The target is the redox-sensing transcriptional repressor Rex from Planctomycetota.

Target sequence: MYFRALVFLEKNQKDYISSSELAEFVHIKPPQIRKDFSYFGAFGTKGIGYDIKNLINEIQSILKLDSPQKAALIGAGKLGTALCLFPGFKAYGFEISAIFDKDPDKIGKKIGNTTIEDVATVDSLTQRNIKLAILAVPANTAQSTTAELVQAGITGILNLSPCYLDVPPDVKVVTIDIAMELGALPYYI

Starting minibinder sequence: SKEEEREVKKEFDELMKELAEKAKNASKEEKDKMLDEAIEKFKKVIKVVGADLEAFIRFVQLGVYLQ

Co-folded model of the target and the binder:
Amino acid sequence: MYFRALVFLEKNQKDYISSSELAEFVHIKPPQIRKDFSYFGAFGTKGIGYDIKNLINEIQSILKLDSPQKAALIGAGKLGTALCLFPGFKAYGFEISAIFDKDPDKIGKKIGNTTIEDVATVDSLTQRNIKLAILAVPANTAQSTTAELVQAGITGILNLSPCYLDVPPDVKVVTIDIAMELGALPYYI
Amino acid sequence: SKEEEREVKKEFDELMKELAEKAKNASKEEKDKMLDEAIEKFKKVIKVVGADLEAFIRFVQLGVYLQ
């Protein structure tokens, strides 16, 4: 709760905030705010309050948000490649750090600073501390590719294939739904 | 500028809506060209607006449909 509030306040160019001011924003009483921030080693300056950028940095470090979580993109087609252009992954704490494809014409080429690797080597993810995947492959290969990803230690999948994936209970799958024809866009915002 | 950002987002939203409607009766080849068009407009949103989650979600939803 505090982190999102502080990021919002920073984007609105506010440099300092007191516990009383923050309490009005997050609906938490000032003594509790001061106690919570003391766990992070963050102390206000008398008469000035808390430095918002400093609090964001300290909260990021404690919650391990100062290093983006790594994700693998599986499928470097038009959609997969376009997703690599989105700068917001880092803003939301993610980084596409590995890219895989089966097409020999693509393997070895780069998207940004990341070289496209052969999908046959996806088991290499086990050693790379990459637990999130974006699955952008054709539906007819999605399930077999998913099985390999799970075996490589993937625990979270963003599924861009138009099919259901059978996974163990400890693996989370988010499937993109084409509910746009149902007028659901305002509902998601 | 903020007015430029709003104009680019409006154009993007209008294109996504138009392509979603046209795609209902589009061939595979027509959908592929529509995907190219959507990608180019999304690149403009990135350049002018930056990291916009709403635009990203709309682009991905349409992209899955066009594939």

All structures and binding effects here are computed, and only experiments could confirm them.

## Candidate 1: F42W and I57R

Binder F42, in helix 2, rests against target F86, while binder I57, in helix 3, has no lasting contact with Rex. With F42W and I57R, predicted binding is stronger, and this candidate becomes the current lead.

W42 stays against target F86 and adds a hydrogen bond to the backbone of target A82, and binder F59 now reaches target L83. R57 finds no steady partner. Tryptophan offers an NH donor on an aromatic ring, which plausibly explains the gain, although the mutations are not tested separately.

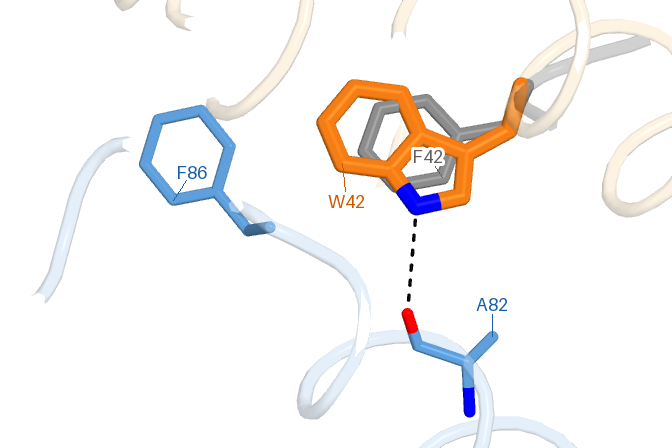
F42W, with the old side chain in gray, the new one in orange, and target A82 and F86 in blue. Each close-up shows one of several predicted models, with close polar atoms joined by dashes; the text goes by what most predictions agree on, which may be fewer bonds.

## Candidate 2: L35T and Q61H

L35T shortens a leucine lying against target K78, and Q61H replaces a glutamine that grazes target I176, L182 and L185. The pair comes out behind the current lead in the prediction.

T35 touches target K78 and L79, but H61 has no stable contact. The binder shifts, and its V64 loses target I176 and I178. Poorer hydrophobic packing along helix 3 may be the cost.

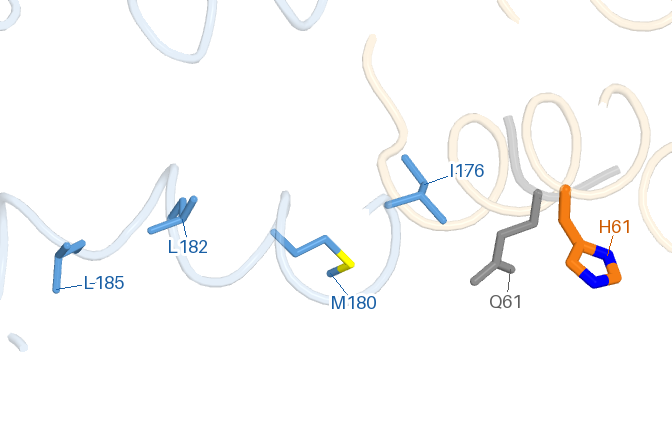
Q61H beside target I176, M180, L182 and L185.

## Candidate 3: A38L and R58A

Binder A38 makes no steady target contact, and binder R58 only brushes target Y187. Together, A38L and R58A are predicted to be neutral, so the current lead stays.

Neither new residue engages Rex, which fits a minor role for these positions, even though the pose moves and binder V64 lets go of target I178.

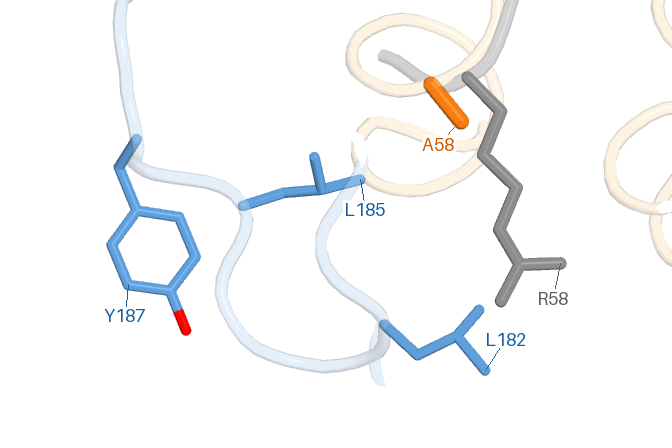
R58A with target L182, L185 and Y187.

## Candidate 4: D36E and F59P

D36E lengthens an acid that forms a salt bridge with target K78. F59P replaces a ring nestled against target L79, A82 and L83. The calculation strongly disfavors this candidate.

No reliable bound arrangement emerges, so new contacts cannot be assigned. Proline is the likelier cause, since it removes the aromatic surface and lacks the backbone NH that would support helix 3.

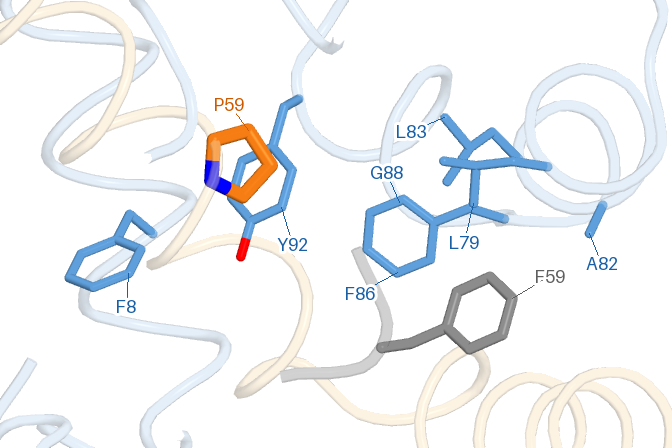
F59P laid onto the earlier design's pose, with target residues including L79, A82 and L83.

## Candidate 5: D13F and M34L

Neither binder D13, in helix 1, nor M34, in helix 2, keeps any contact with Rex. With D13F and M34L, the design comes out ahead in the prediction and becomes the current lead.

The new side chains also stay off the target. Elsewhere, binder A51 trades its packing against target P87 for a hydrogen bond from its backbone to target Y92. An indirect effect through the binder's fold is possible, but the contacts do not establish a cause.

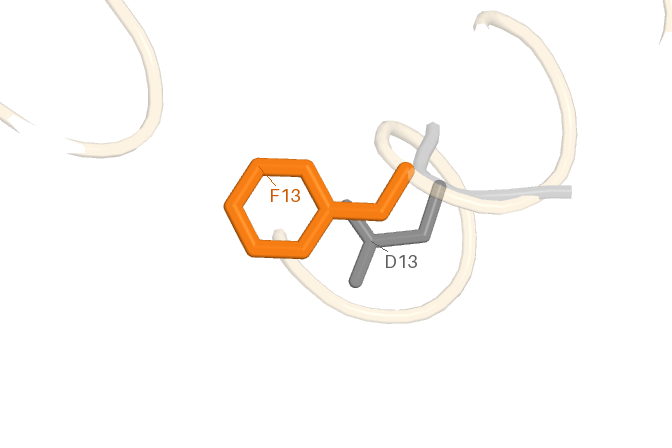
D13F, with no target residue near enough to draw.

## Candidate 6: L35F and R57S

L35F enlarges the leucine beside target K78, while R57S shortens an arginine that skims target M180. Predicted binding is weaker than for the current lead.

F35 contacts target K78 and L79, and S57 lightly touches target I176, I178 and A179. However, binder V64 loses target L160, and binder Q67 loses target L79. A looser fit at the binder's C-terminal end may outweigh the added contact.

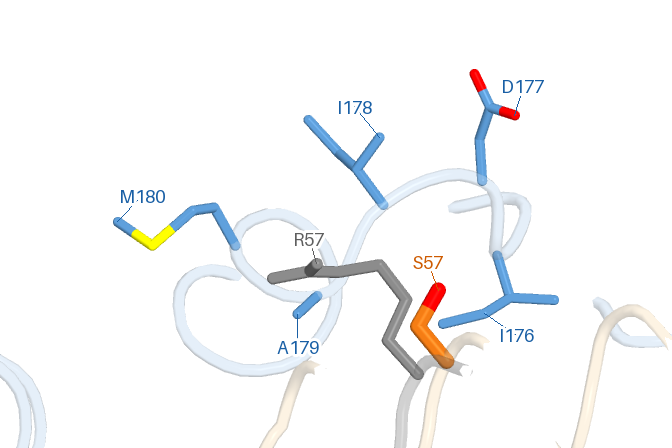
R57S alongside the target stretch from I176 to M180.

## Candidate 7: G50H and G63L

G50H and G63L give side chains to two binder glycines. G50, in a loop, just reaches target F86 and P87, and G63, in helix 3, just reaches target L79. Predicted binding is greatly reduced.

H50 remains marginal and L63 presses against target L79, but the binder moves. Its W42 loses the hydrogen bond to target A82, and its F59 loses target L79 and L83. The extra bulk may prevent close approach, or the loop may need glycine's flexibility.

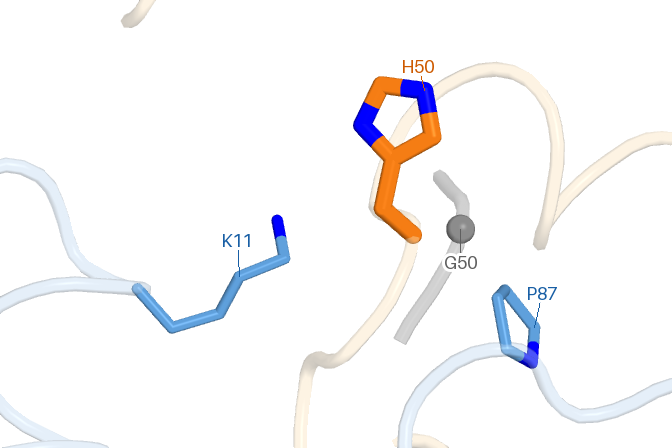
G50H near target K11 and P87.

## Candidate 8: V64I and Q67Y

Binder V64 sits against target L160, and the binder's last residue, Q67, against target L79. The combination of V64I and Q67Y falls far behind in the prediction.

I64 retains target L160. Y67 leaves target L79 for target V137 and a hydrogen bond to the backbone of target A136. Redirecting the terminus may be costly, but these contacts do not readily explain so large a drop.

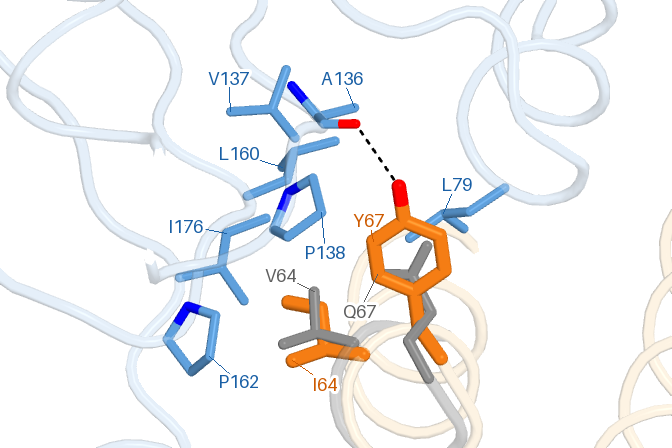
V64I and Q67Y with target residues including L79, A136, V137 and L160.

## Candidate 9: M16L and V60L

M16L alters a helix 1 residue with no steady target contact, and V60L extends a valine that touches target I176. The calculation favors this candidate, and both mutations join the current lead.

L16 stays off the interface, while L60 reaches target L83 and L160. Binder Y65 gains target I178, and binder Q67 hydrogen bonds to the backbone of target L160, although binder F59 loses target L83. Leucine probably fills this nonpolar patch better than valine, though L16 may also contribute.

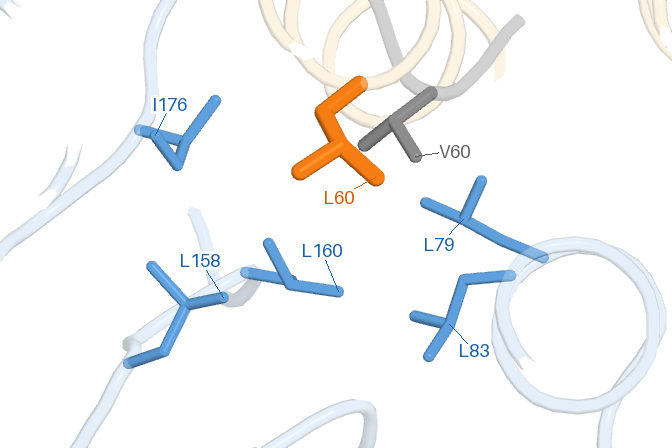
V60L among target L79, L83, L158, L160 and I176.

## Candidate 10: V49A and L60H

Binder V49 has no regular partner on Rex, whereas binder L60 lies against target L83 and L160. Introducing V49A and L60H is predicted to be deleterious.

A49 remains uninvolved. H60 keeps both target leucines, adds target I176 and hydrogen bonds to the backbone of target L160. Among other rearrangements, binder A51 loses its hold on target Y92. The new bond may not repay the cost of burying a polar ring among hydrophobic side chains.

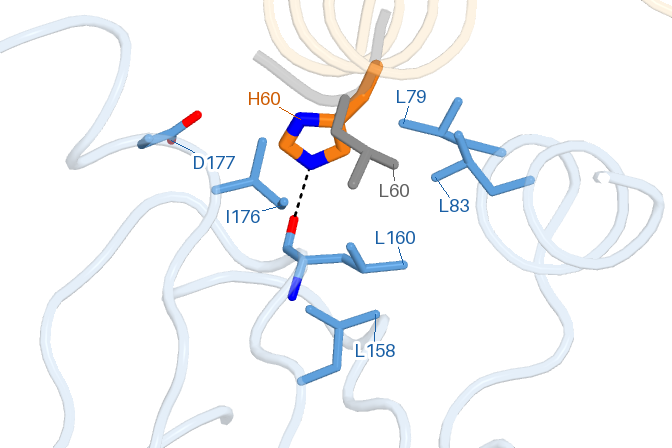
L60H with target residues including L83, L160 and I176.

## Candidate 11: A51M and F56Y

A51M enlarges the loop residue that touches and hydrogen bonds to target Y92. F56Y adds a hydroxyl to a ring surrounded by target L83, F86 and F89. Here predicted binding is much weaker.

M51 keeps the bond and packs against target G88 and A91, and Y56 retains the ring's neighbors. Yet the pose shifts, and binder W42 and Q61 lose their hydrogen bonds to the target backbone at A82 and D177, respectively. Either the bulkier loop or a hydroxyl in nonpolar surroundings could be responsible.

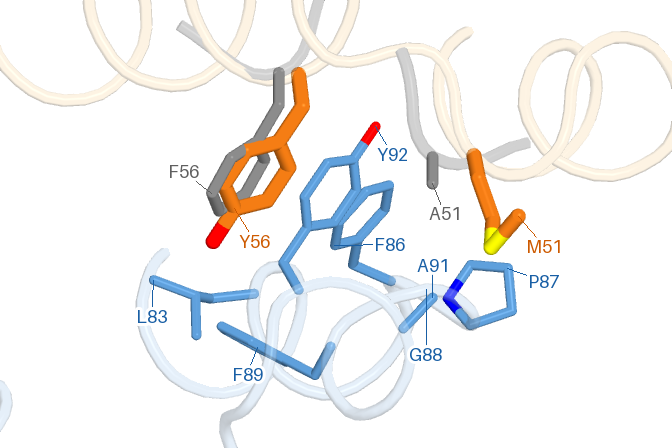
A51M and F56Y with target residues including L83, F86, F89 and Y92.

## Candidate 12: F56Y and L60F

Binder F56 contacts target L83, F86 and F89, and binder L60, one helical turn along, contacts target L83 and L160. Pairing F56Y with L60F is strongly disfavored by the calculation.

Y56 loses target F89, while F60 spreads across target L79, A82, L83 and L160. Binder L53 loses target F86, and binder V64 exchanges target I176 for P162. Enlarging both neighbors probably crowds the center of the interface.

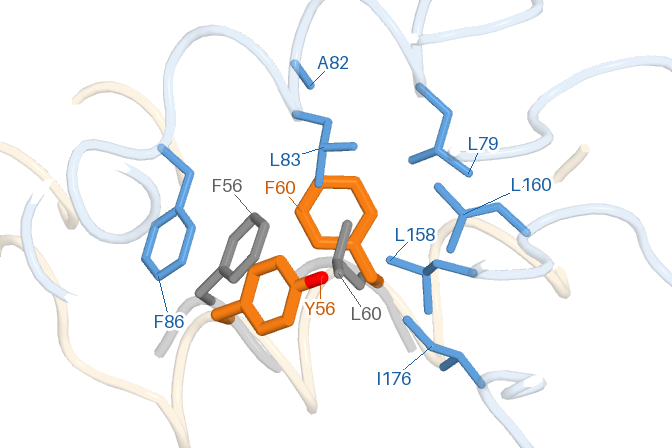
L60F and F56Y with target residues including L79, L83, F86 and L160.

## Candidate 13: L53F and V64K

L53F changes a leucine resting on target F86 and Y92, and V64K changes a valine resting on target L160 and I176. The prediction puts this candidate far behind the current lead.

F53 keeps target Y92 but swaps target F86 for F8, and K64 retains only target L160. Binder W42 also loses its hydrogen bond. A charge likely suits this hydrophobic surface poorly, though the larger ring may share the blame.

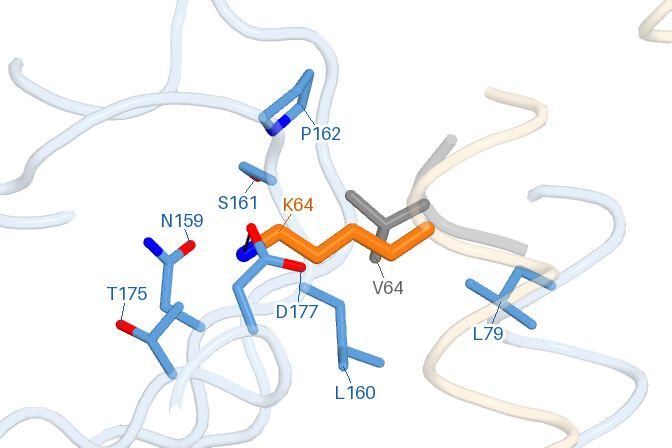
V64K with target residues including L160, P162 and D177.

## Candidate 14: D52E and F56M

Binder D52 grazes target F86 from the loop, and binder F56 sits among target L83, F86 and F89. With D52E and F56M, predicted binding is sharply reduced.

E52 is as peripheral as before, while M56 fails to engage target F89. Binder L53 loses target F86, and binder W42 and Q61 lose their hydrogen bonds to Rex. Flexible methionine may be a poor substitute for a flat ring among aromatic neighbors.

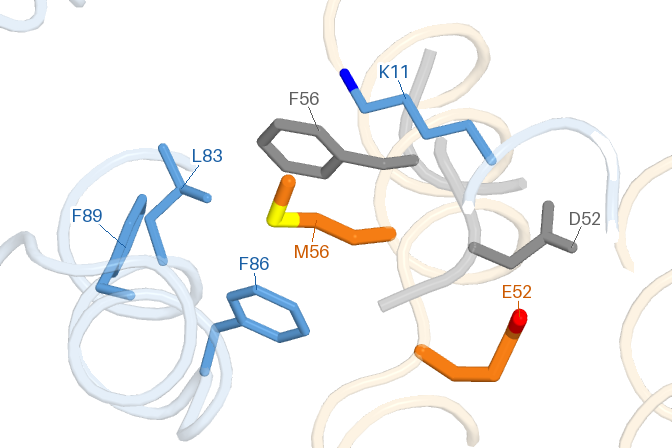
F56M and D52E with target K11, L83, F86 and F89.

## Candidate 15: F56P and V64Y

F56P removes the ring that meets target L83, F86 and F89, and V64Y enlarges the valine beside target L160 and I176. The pair is predicted to be highly deleterious.

The binder cannot be placed on Rex with confidence. Proline probably distorts helix 3 while vacating the aromatic site, and tyrosine's separate effect remains unknown.

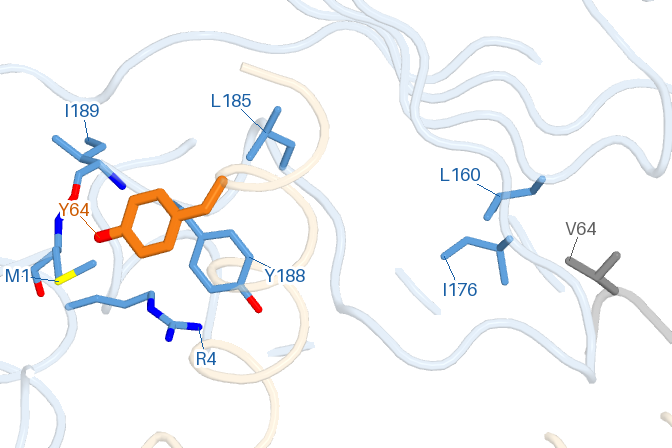
V64Y laid onto the earlier design's pose, with target residues including L160 and I176.

## Candidate 16: F59S and Q61N

Binder F59 covers target L79 and A82. Binder Q61 runs along target I176, D177 and I178, hydrogen bonding to the D177 backbone. Predicted binding becomes far weaker with F59S and Q61N.

The modelled complex is too uncertain to read contacts from. Serine gives up a broad nonpolar surface, and asparagine may be too short to preserve the hydrogen bond.

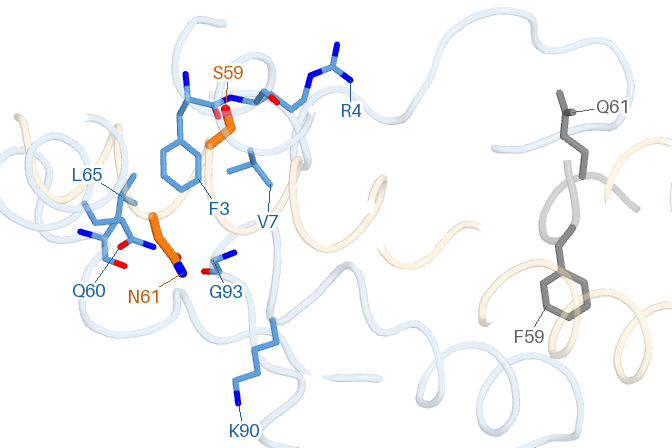
Q61N and F59S laid onto the earlier design's pose, with target residues including F3, R4 and V7.

## Candidate 17: D36E and L60W

D36E extends the acid paired with target K78, and L60W replaces the leucine against target L83 and L160. This candidate comes out far behind in the prediction.

E36 preserves the salt bridge, and W60 adds target L79 to the leucine's partners. Despite extra packing elsewhere, binder D32 loses its salt bridge to target K78, and binder W42 and A51 lose their hydrogen bonds to Rex. Tryptophan at position 60 is plausibly too large to leave those interactions intact.

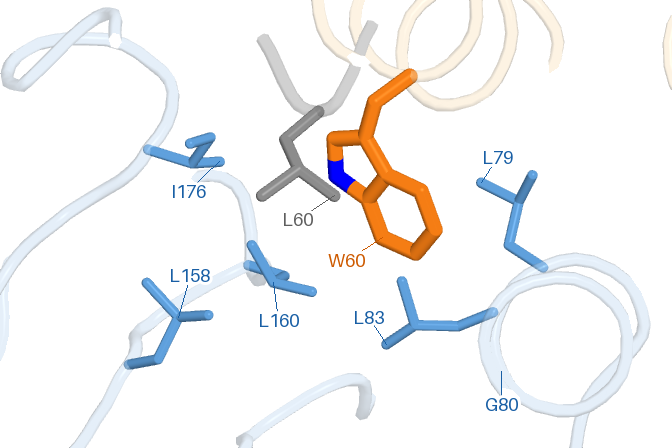
L60W with target residues including L79, L83 and L160.

## What Rex wants from a binder

Candidate 9 is the best design overall, with much stronger predicted binding than the start. It carries D13F, M16L, M34L, F42W, I57R and V60L.

Final sequence: SKEEEREVKKEFFELLKELAEKAKNASKEEKDKLLDEAIEKWKKVIKVVGADLEAFRRFLQLGVYLQ

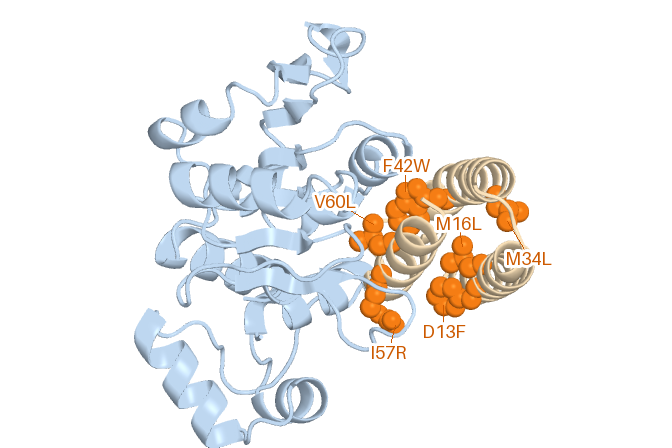
The final complex, with the target in pale blue, the binder in pale orange, and side chains that differ from the start as orange spheres.

The predictions favor a closely fitted hydrophobic face on binder helix 3. Phenylalanine at 56 meets target L83, F86 and F89, and phenylalanine at 59 covers target L79 and A82. Aliphatic side chains complete the face: binder L53 against target F86 and Y92, binder L60 against target L83 and L160, and binder V64 against target L160 and I176.

Around this center, the favored design pairs the acids D32 and D36 with target K78. Binder W42, Q61 and Q67 hydrogen bond to the target backbone at A82, D177 and L160, respectively, and the backbone of the binder's small A51 bonds to target Y92.

The calculation disfavors candidates with proline in helix 3, replacements for binder F56 or F59, a polar or bulky ring at 60, lysine at 64, or large side chains in place of binder G50 and G63. Because mutations come in pairs, these individual preferences are inferences. Overall, the predictions favor side chains that fill the available space while preserving the surrounding packing and hydrogen bonds.